The starting design was a 120-residue nanobody, modelled against a DUF1905 domain-containing protein from Micrococcaceae.

Target sequence: MSESYEFRAPLWLYPGESAWHFITLPVDIADEIREESAGFRRGFGSVKVTADIAGHQWQTSIFPDTGSGSYLLPVKRAVRAAARIAAGDDVDVRLVVITT

Starting nanobody: EVQLVESGGGVVQPGGSLRLSCAASGFTSSIIAMSWVRQAPGKGPEWVSSILVPRDSKLYADSVKGRFTISRDNSKNTLYLQMNSLRPEDTALYYCAKEDVSDDGDKIYSSQGTLVTVSS

Backbone model:
Amino acid sequence: MSESYEFRAPLWLYPGESAWHFITLPVDIADEIREESAGFRRGFGSVKVTADIAGHQWQTSIFPDTGSGSYLLPVKRAVRAAARIAAGDDVDVRLVVITT
Amino acid sequence: EVQLVESGGGVVQPGGSLRLSCAASGFTSSIIAMSWVRQAPGKGPEWVSSILVPRDSKLYADSVKGRFTISRDNSKNTLYLQMNSLRPEDTALYYCAKEDVSDDGDKIYSSQGTLVTVSS
Repeated sequence: MSESYEFRAPLWLYPGESAWHFITLPVDIADEIREESAGFRRGFGSVKVTADIAGHQWQTSIFPDTGSGSYLLPVKRAVRAAARIAAGDDVDVRLVVITT
Repeated sequence: EVQLVESGGGVVQPGGSLRLSCAASGFTSSIIAMSWVRQAPGKGPEWVSSILVPRDSKLYADSVKGRFTISRDNSKNTLYLQMNSLRPEDTALYYCAKEDVSDDGDKIYSSQGTLVTVSS
């Protein structure tokens, strides 16, 4: 069974036309995910996850971020609306790595 | 319709250089990552390098650091891989991939691949 990772971190807005919103994982969580996903990351460097915020689940990828030494989690508009969160908010996140 | 077309593969001697290109059409501003992946004969895919659009962060597998350089030209919507100091173990089918992360979900687009052969 894949491990469930829980943490709280701020949602932030990436400036640009895409209006991406990201959560940067805490480095210790990122380190654990790197270890779990080592055998599954062969193709792209990103890690596929099921993310949950406020009971709203979706599948996405987390992307390495050299600036933080961690991963970035993109948070879709539909999720932000359903969870009533915005850039600047601290957000509780649960992630499960997708191994298949 | 999203299409990826790569070019620049071929046969080179060890120590030589090649530059791969991956031109894209039909893409939106929601592309978050652009990557090169290679697959040597009889092996699984091996990630080579990525650009992460948010900060233009460039990442490399340890096996290619210092020898390969990833770049992009936004005006031509083209991804490049400059491969220097090539070794026989770099022989592989190289393809580009782009990951689109939008409100409609995540999609990965891949090219068909271009063969790079490094031999004497």

Residues are numbered sequentially along each chain, not by an antibody scheme. The binder's three variable loops, CDR1 to CDR3, gathered around an aromatic patch formed by target Tyr14, Trp20, Phe22 and Phe63. Beside it, target Phe44 rested against binder Trp47, Ala97 and Ile108, while salt bridges engaged target Asp65, Lys76 and Arg77.

All structures and binding outcomes here were computed, not measured. Each candidate was made from, and compared with, the best design up to that point, called the parent sequence.

## Candidate 1: Ser30→Asn

Binder Ser30, in CDR1, only grazed target Trp20. If Ser30→Asn was introduced, binding was predicted to weaken. The complex could not be modelled reliably, so no contacts explained why a slightly larger polar side chain was unwelcome.

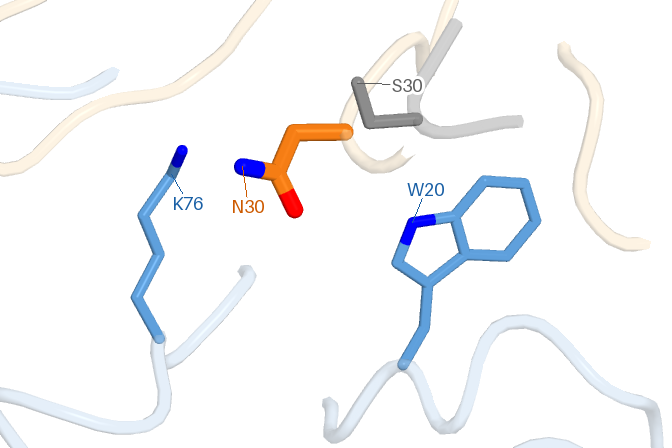
Ser30→Asn near target Trp20 and Lys76, with the old side chain gray, the new one orange and target residues blue. Dashes in these pictures mark polar contacts in a single prediction; the text goes by what most predictions agree on, which may be fewer bonds.

## Candidate 2: Glu99→Val and Ile108→Phe

In CDR3, binder Glu99 hydrogen-bonded to target Ser61 and lay against Phe63, while binder Ile108 touched target Phe44. Against the parent sequence, the pair likely lost on predicted binding. No dependable binding arrangement emerged. Valine cannot make glutamate's hydrogen bond, and phenylalanine may have crowded Phe44, but the two effects were not separated.

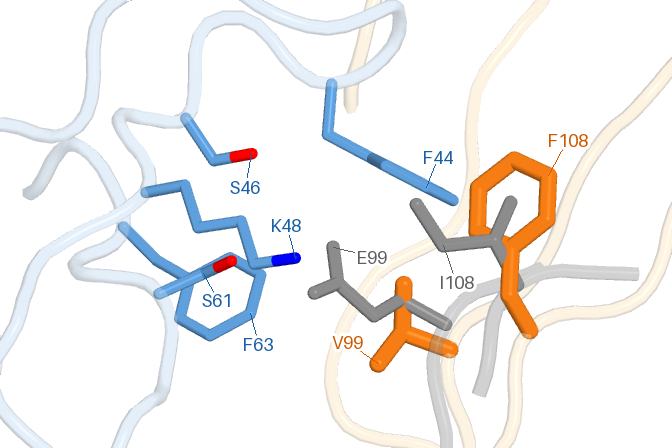
Glu99→Val and Ile108→Phe with target Phe44, Ser61 and Phe63.

## Candidate 3: Val101→Thr and Gly105→Gln

Binder Val101 contacted target Phe63 and Pro74 and hydrogen-bonded through its backbone to Trp20. Further along CDR3, Gly105 brushed target Lys76. Put simply, these edits were expected to make the binder stick less tightly. Its placement became uncertain. A hydroxyl on a nonpolar surface, or the loss of glycine's flexibility, could have been responsible.

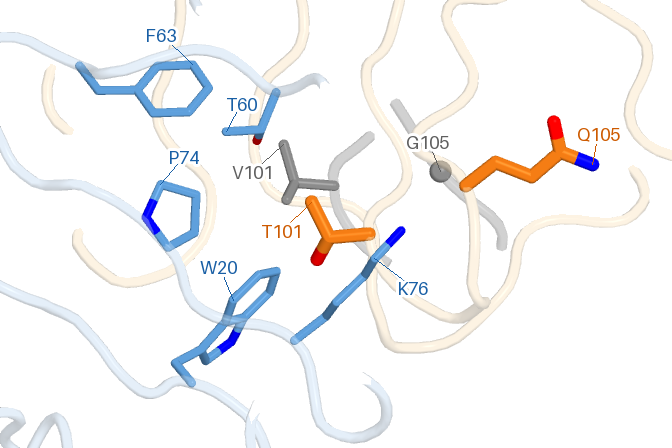
Val101→Thr and Gly105→Gln among target Trp20, Phe63, Pro74 and Lys76.

## Candidate 4: Ala33→Ser and Pro54→Val

Binder Ala33, in CDR1, touched target Phe63. Pro54, in CDR2, nestled against target Tyr14, Trp20 and Phe22, with a backbone hydrogen bond to Tyr14. Within the binder, the two edits increased predicted affinity, and both were carried forward.

Ser33 still touched Phe63, whereas Val54 kept only the packing with Tyr14 and Phe22. Elsewhere, new hydrogen bonds joined binder Ser57 to target Asp65 and binder Glu99 to target Ser46. Removing the rigid proline may have let CDR2 settle differently, though this candidate alone could not assign the credit.

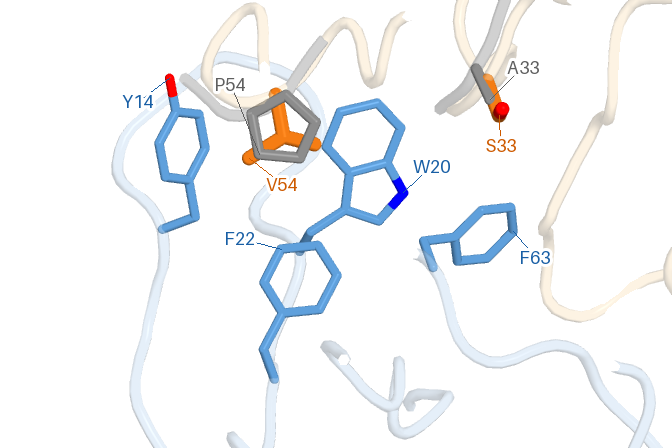
Pro54→Val and Ala33→Ser against target Tyr14, Trp20, Phe22 and Phe63.

## Candidate 5: Leu52→Asn

Binder Leu52, in CDR2, lay against Phe63 and Leu72 on the target's strands. The Leu52→Asn variant showed reduced binding in the prediction. Asn52 hydrogen-bonded to the backbone of target Pro64 but gave up both hydrophobic contacts. A polar group must shed water to enter an interface, so the new bond probably did not repay the lost packing.

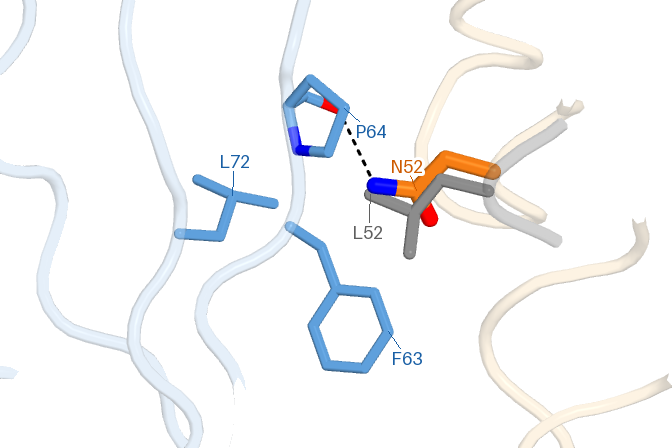
Leu52→Asn beside target Phe63, Pro64 and Leu72.

## Candidate 6: Ile32→Trp and Lys58→Asn

Binder Ile32, in CDR1, sat among target Trp20, Phe22 and Phe63, while binder Lys58 scarcely reached target Thr66. If both edits were introduced, binding was predicted to weaken sharply. No trustworthy complex was obtained. Tryptophan was plausibly too large for the space among three aromatic rings, although a cost from Lys58→Asn could not be excluded.

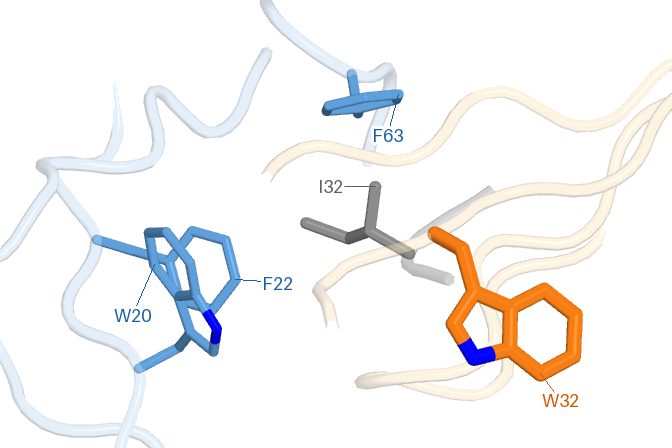
Ile32→Trp among target Trp20, Phe22 and Phe63.

## Candidate 7: Asp100→Ser

Binder Asp100, in CDR3, made no lasting contact with the target. Against the parent sequence, Asp100→Ser likely won on predicted binding, and it was kept.

Ser100 had no stable partner either, but binder Val101 gained contact with target Lys76, binder Asp103 met target Ala78, and the backbone of binder Arg55 hydrogen-bonded to target Tyr14. The benefit was presumably indirect, through a change in the loop's shape or charge.

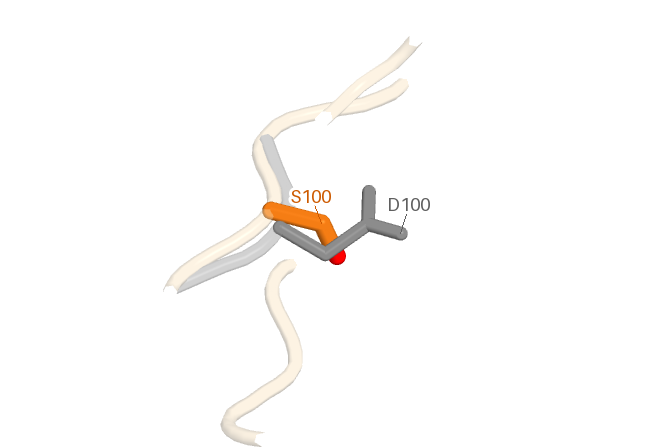
Asp100→Ser, with no target residue close enough to be drawn.

## Candidate 8: Arg55→Gly and Asp103→Ile

Binder Arg55, in CDR2, formed a salt bridge with target Asp65 besides its backbone bond to Tyr14. Asp103, in CDR3, paired with target Arg77 and both touched Ala78 and hydrogen-bonded to its backbone. Put simply, the edits were expected to make the binder stick far less tightly. The nanobody could not be placed with confidence. Neither replacement carries a charge, so losing two salt bridges was a likely cause.

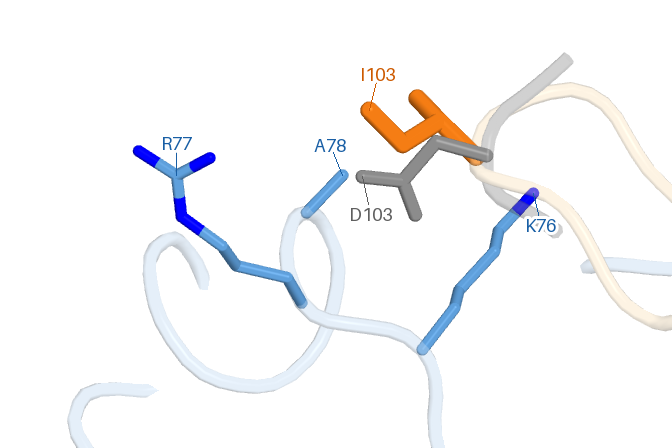
Asp103→Ile near target Lys76, Arg77 and Ala78.

## Candidate 9: Val54→Pro

Binder Val54 touched target Tyr14, Phe22 and Leu72, and this edit restored the starting residue. Within the binder, Val54→Pro greatly decreased predicted affinity.

Proline recovered its original contacts, but the hydrogen bonds from binder Arg55 to target Tyr14 and from binder Ser57 to target Asp65 disappeared. This single edit isolated the value of Val54, and suggested that proline's constrained backbone held its neighbours in less useful positions.

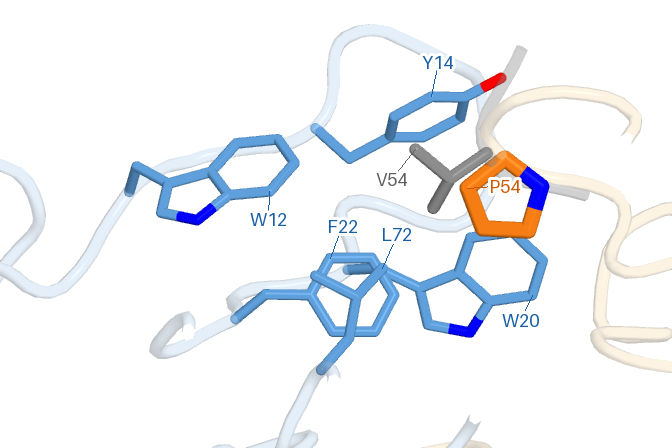
Val54→Pro with target Tyr14, Trp20, Phe22 and Leu72.

## Candidate 10: Val53→Leu and Glu99→Gln

Binder Val53 leaned on target Trp20, while binder Glu99 touched target Phe44 and Phe63 and hydrogen-bonded to Ser46. The doubly edited variant showed reduced computed binding.

Gln99 bonded to both Ser46 and Ser61 of the target, but Leu53 left Trp20 and only skimmed Tyr14. Binder Val101 also lost packing with target Trp20 and Lys76. Poorer fit or the missing charge may have outweighed the added hydrogen bonding.

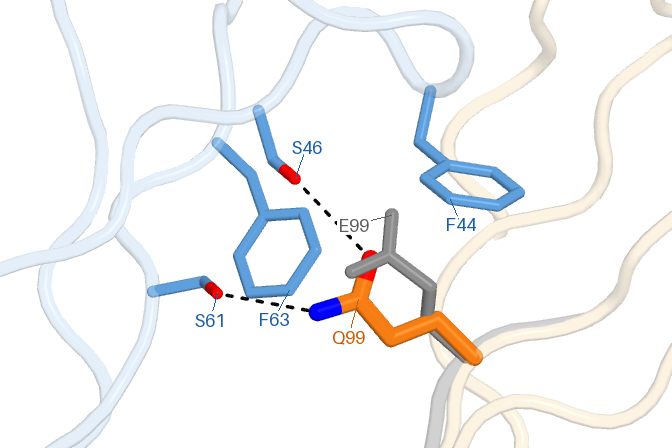
Glu99→Gln among target Phe44, Ser46, Ser61 and Phe63.

## Candidate 11: Asp103→Leu

Binder Asp103 met a target helix through its salt bridge to Arg77 and its hydrogen bond to the Ala78 backbone. If Asp103→Leu was introduced, binding was predicted to weaken greatly.

Leu103 still touched Ala78 but made neither polar interaction. The site appeared to need a carboxylate, which can satisfy an arginine and a backbone amide together. That reading also fitted candidate 8, which had placed isoleucine here.

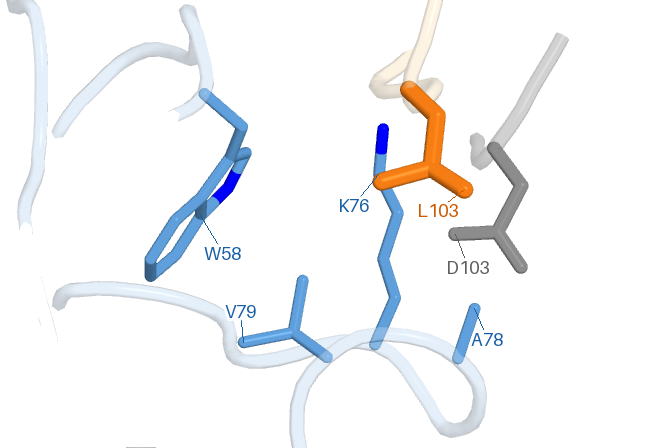
Asp103→Leu near target Trp58, Lys76, Ala78 and Val79, with the old binder laid onto the new pose.

## Candidate 12: Ile32→Val and Ser57→Asp

Binder Ile32 contacted target Trp20, Phe22, Phe63 and Pro74, while Ser57, in CDR2, hydrogen-bonded to target Asp65 and Thr66. Against the parent sequence, the pair likely lost on modelled binding.

The shorter Val32 kept the aromatic contacts but no longer reached Pro74. Asp57 still bonded to Thr66 but put a negative charge beside Asp65. Repulsion and reduced packing could each have contributed.

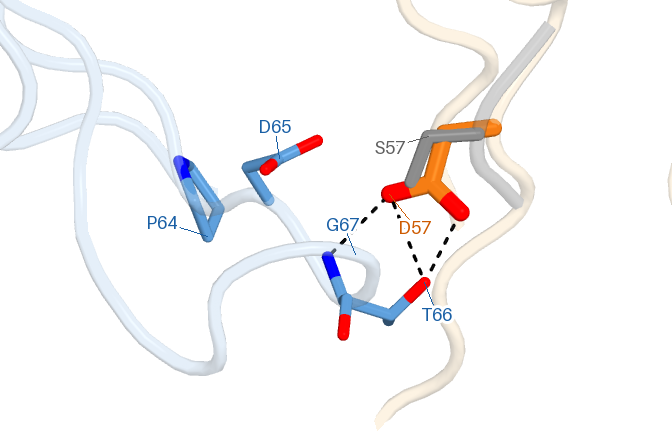
Ser57→Asp beside target Pro64, Asp65, Thr66 and Gly67.

## Candidate 13: Ser30→Asn and Ser33→Phe

In CDR1, binder Ser30 lay at the fringe of target Trp20, and binder Ser33 touched target Phe63. Put simply, these edits were expected to make the binder stick more tightly, and both entered the parent sequence.

Asn30 hydrogen-bonded to target Ser18, and Phe33 spread across target Gly45, Ser46, Phe63 and Pro64. Since Ser30→Asn alone had been unfavorable, the ring filling unused space was the likelier source of the gain. That earlier comparison used a different parent sequence, however, so Asn30 may also have helped here.

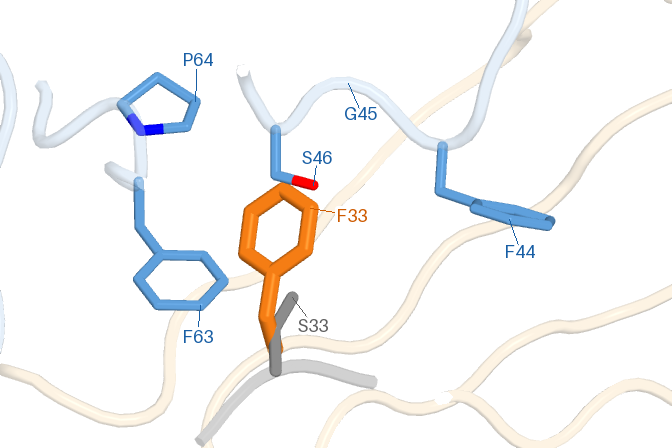
Ser33→Phe against target Gly45, Ser46, Phe63 and Pro64.

## Candidate 14: Lys58→Asn and Val101→Met

Binder Lys58 made only glancing contact with target Thr66. Binder Val101 rested on target Phe63 and Pro74, its backbone bonded to Trp20. Within the binder, the two edits decreased predicted affinity.

Asn58 remained peripheral, while Met101 kept the packing but lost the hydrogen bond. The longer side chain may have displaced the CDR3 backbone, although neither edit was tried alone.

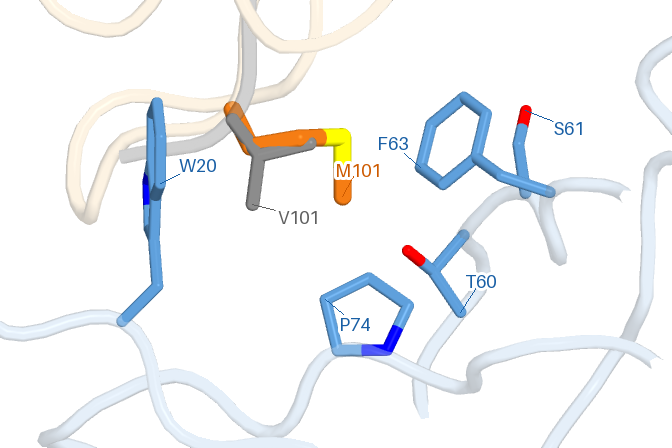
Val101→Met with target Trp20, Phe63 and Pro74.

## Candidate 15: Leu59→Asp

Binder Leu59, at the end of CDR2, lay against target Pro64 and Thr66. The Leu59→Asp variant showed essentially unchanged predicted binding, and the edit was not kept.

Asp59 still touched Thr66 and formed a salt bridge with target Arg41. That gain apparently offset the loss of the Pro64 contact and of a hydrogen bond from binder Ser57 to Thr66.

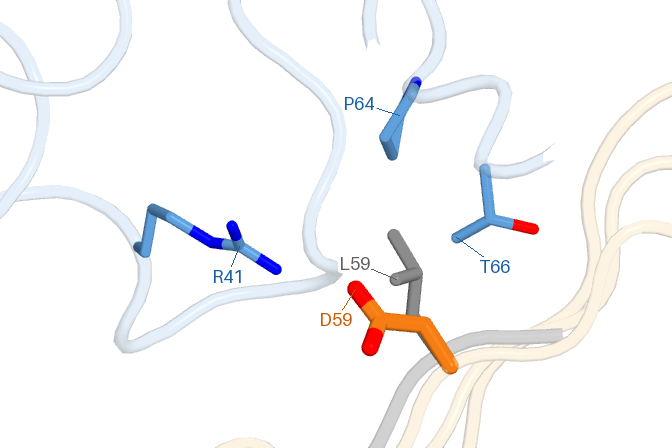
Leu59→Asp near target Arg41, Pro64 and Thr66.

## Candidate 16: Phe33→Tyr and Leu52→Gln

Binder Phe33 covered target Gly45, Ser46, Phe63 and Pro64, and binder Leu52 touched target Phe63, Asp65 and Leu72. If both edits were introduced, binding was predicted to become much weaker.

Tyr33 hydrogen-bonded to the backbone of target Phe44 but left Gly45 and Ser46, while Gln52 hardly engaged the target. Hydrogen bonds from binder Ser35 to target Phe44 and from binder Glu99 to target Ser61 were lost. Added polarity probably disrupted this hydrophobic region, as in candidate 5, though each edit's share was unknown.

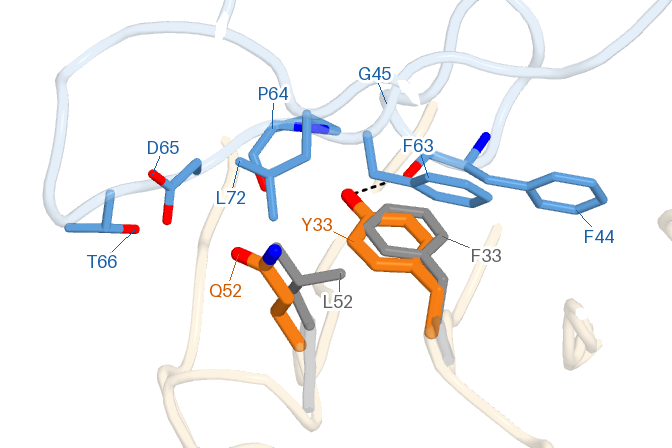
Phe33→Tyr and Leu52→Gln among target Phe44, Phe63, Pro64, Asp65 and Leu72.

## The resulting design

The best design was candidate 13, predicted to bind far better than the start. It carried Ser30→Asn, Ala33→Phe (by way of serine), Pro54→Val and Asp100→Ser.

Final sequence: EVQLVESGGGVVQPGGSLRLSCAASGFTSNIIFMSWVRQAPGKGPEWVSSILVVRDSKLYADSVKGRFTISRDNSKNTLYLQMNSLRPEDTALYYCAKESVSDDGDKIYSSQGTLVTVSS

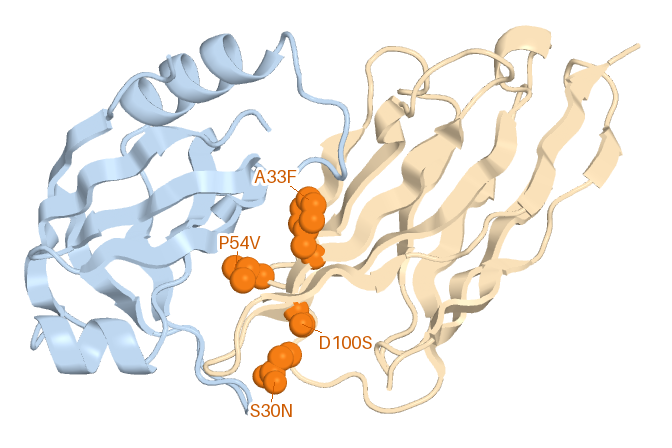
The whole final complex, with the target pale blue, the binder pale orange and side chains that differ from the start as orange spheres.

## What this target wants from a binder

The predictions favored closely fitted hydrophobic side chains around target Phe63 and its aromatic neighbours: a phenyl ring at binder position 33, with aliphatic Ile32, Leu52, Val53, Val54 and Val101. Binder Val37, Trp47, Ala97 and Ile108 formed a second nonpolar seat for target Phe44.

Around that core, they favored matched polar partners, most clearly binder Asp103 at target Arg77. Binder Arg55 paired with target Asp65, and binder Glu99 bonded to target Ser46 and Ser61. Serine was preferred to aspartate at binder position 100 despite making no steady contact, while position 59 accepted either leucine or aspartate.

The predictions disfavored proline at binder position 54, polar amides at 52 and hydrophobic residues at 103. More tentatively, since the evidence came from paired edits, they argued against a bulky ring at 32, a polar or longer side chain at 101, and a negative charge at 57 beside target Asp65.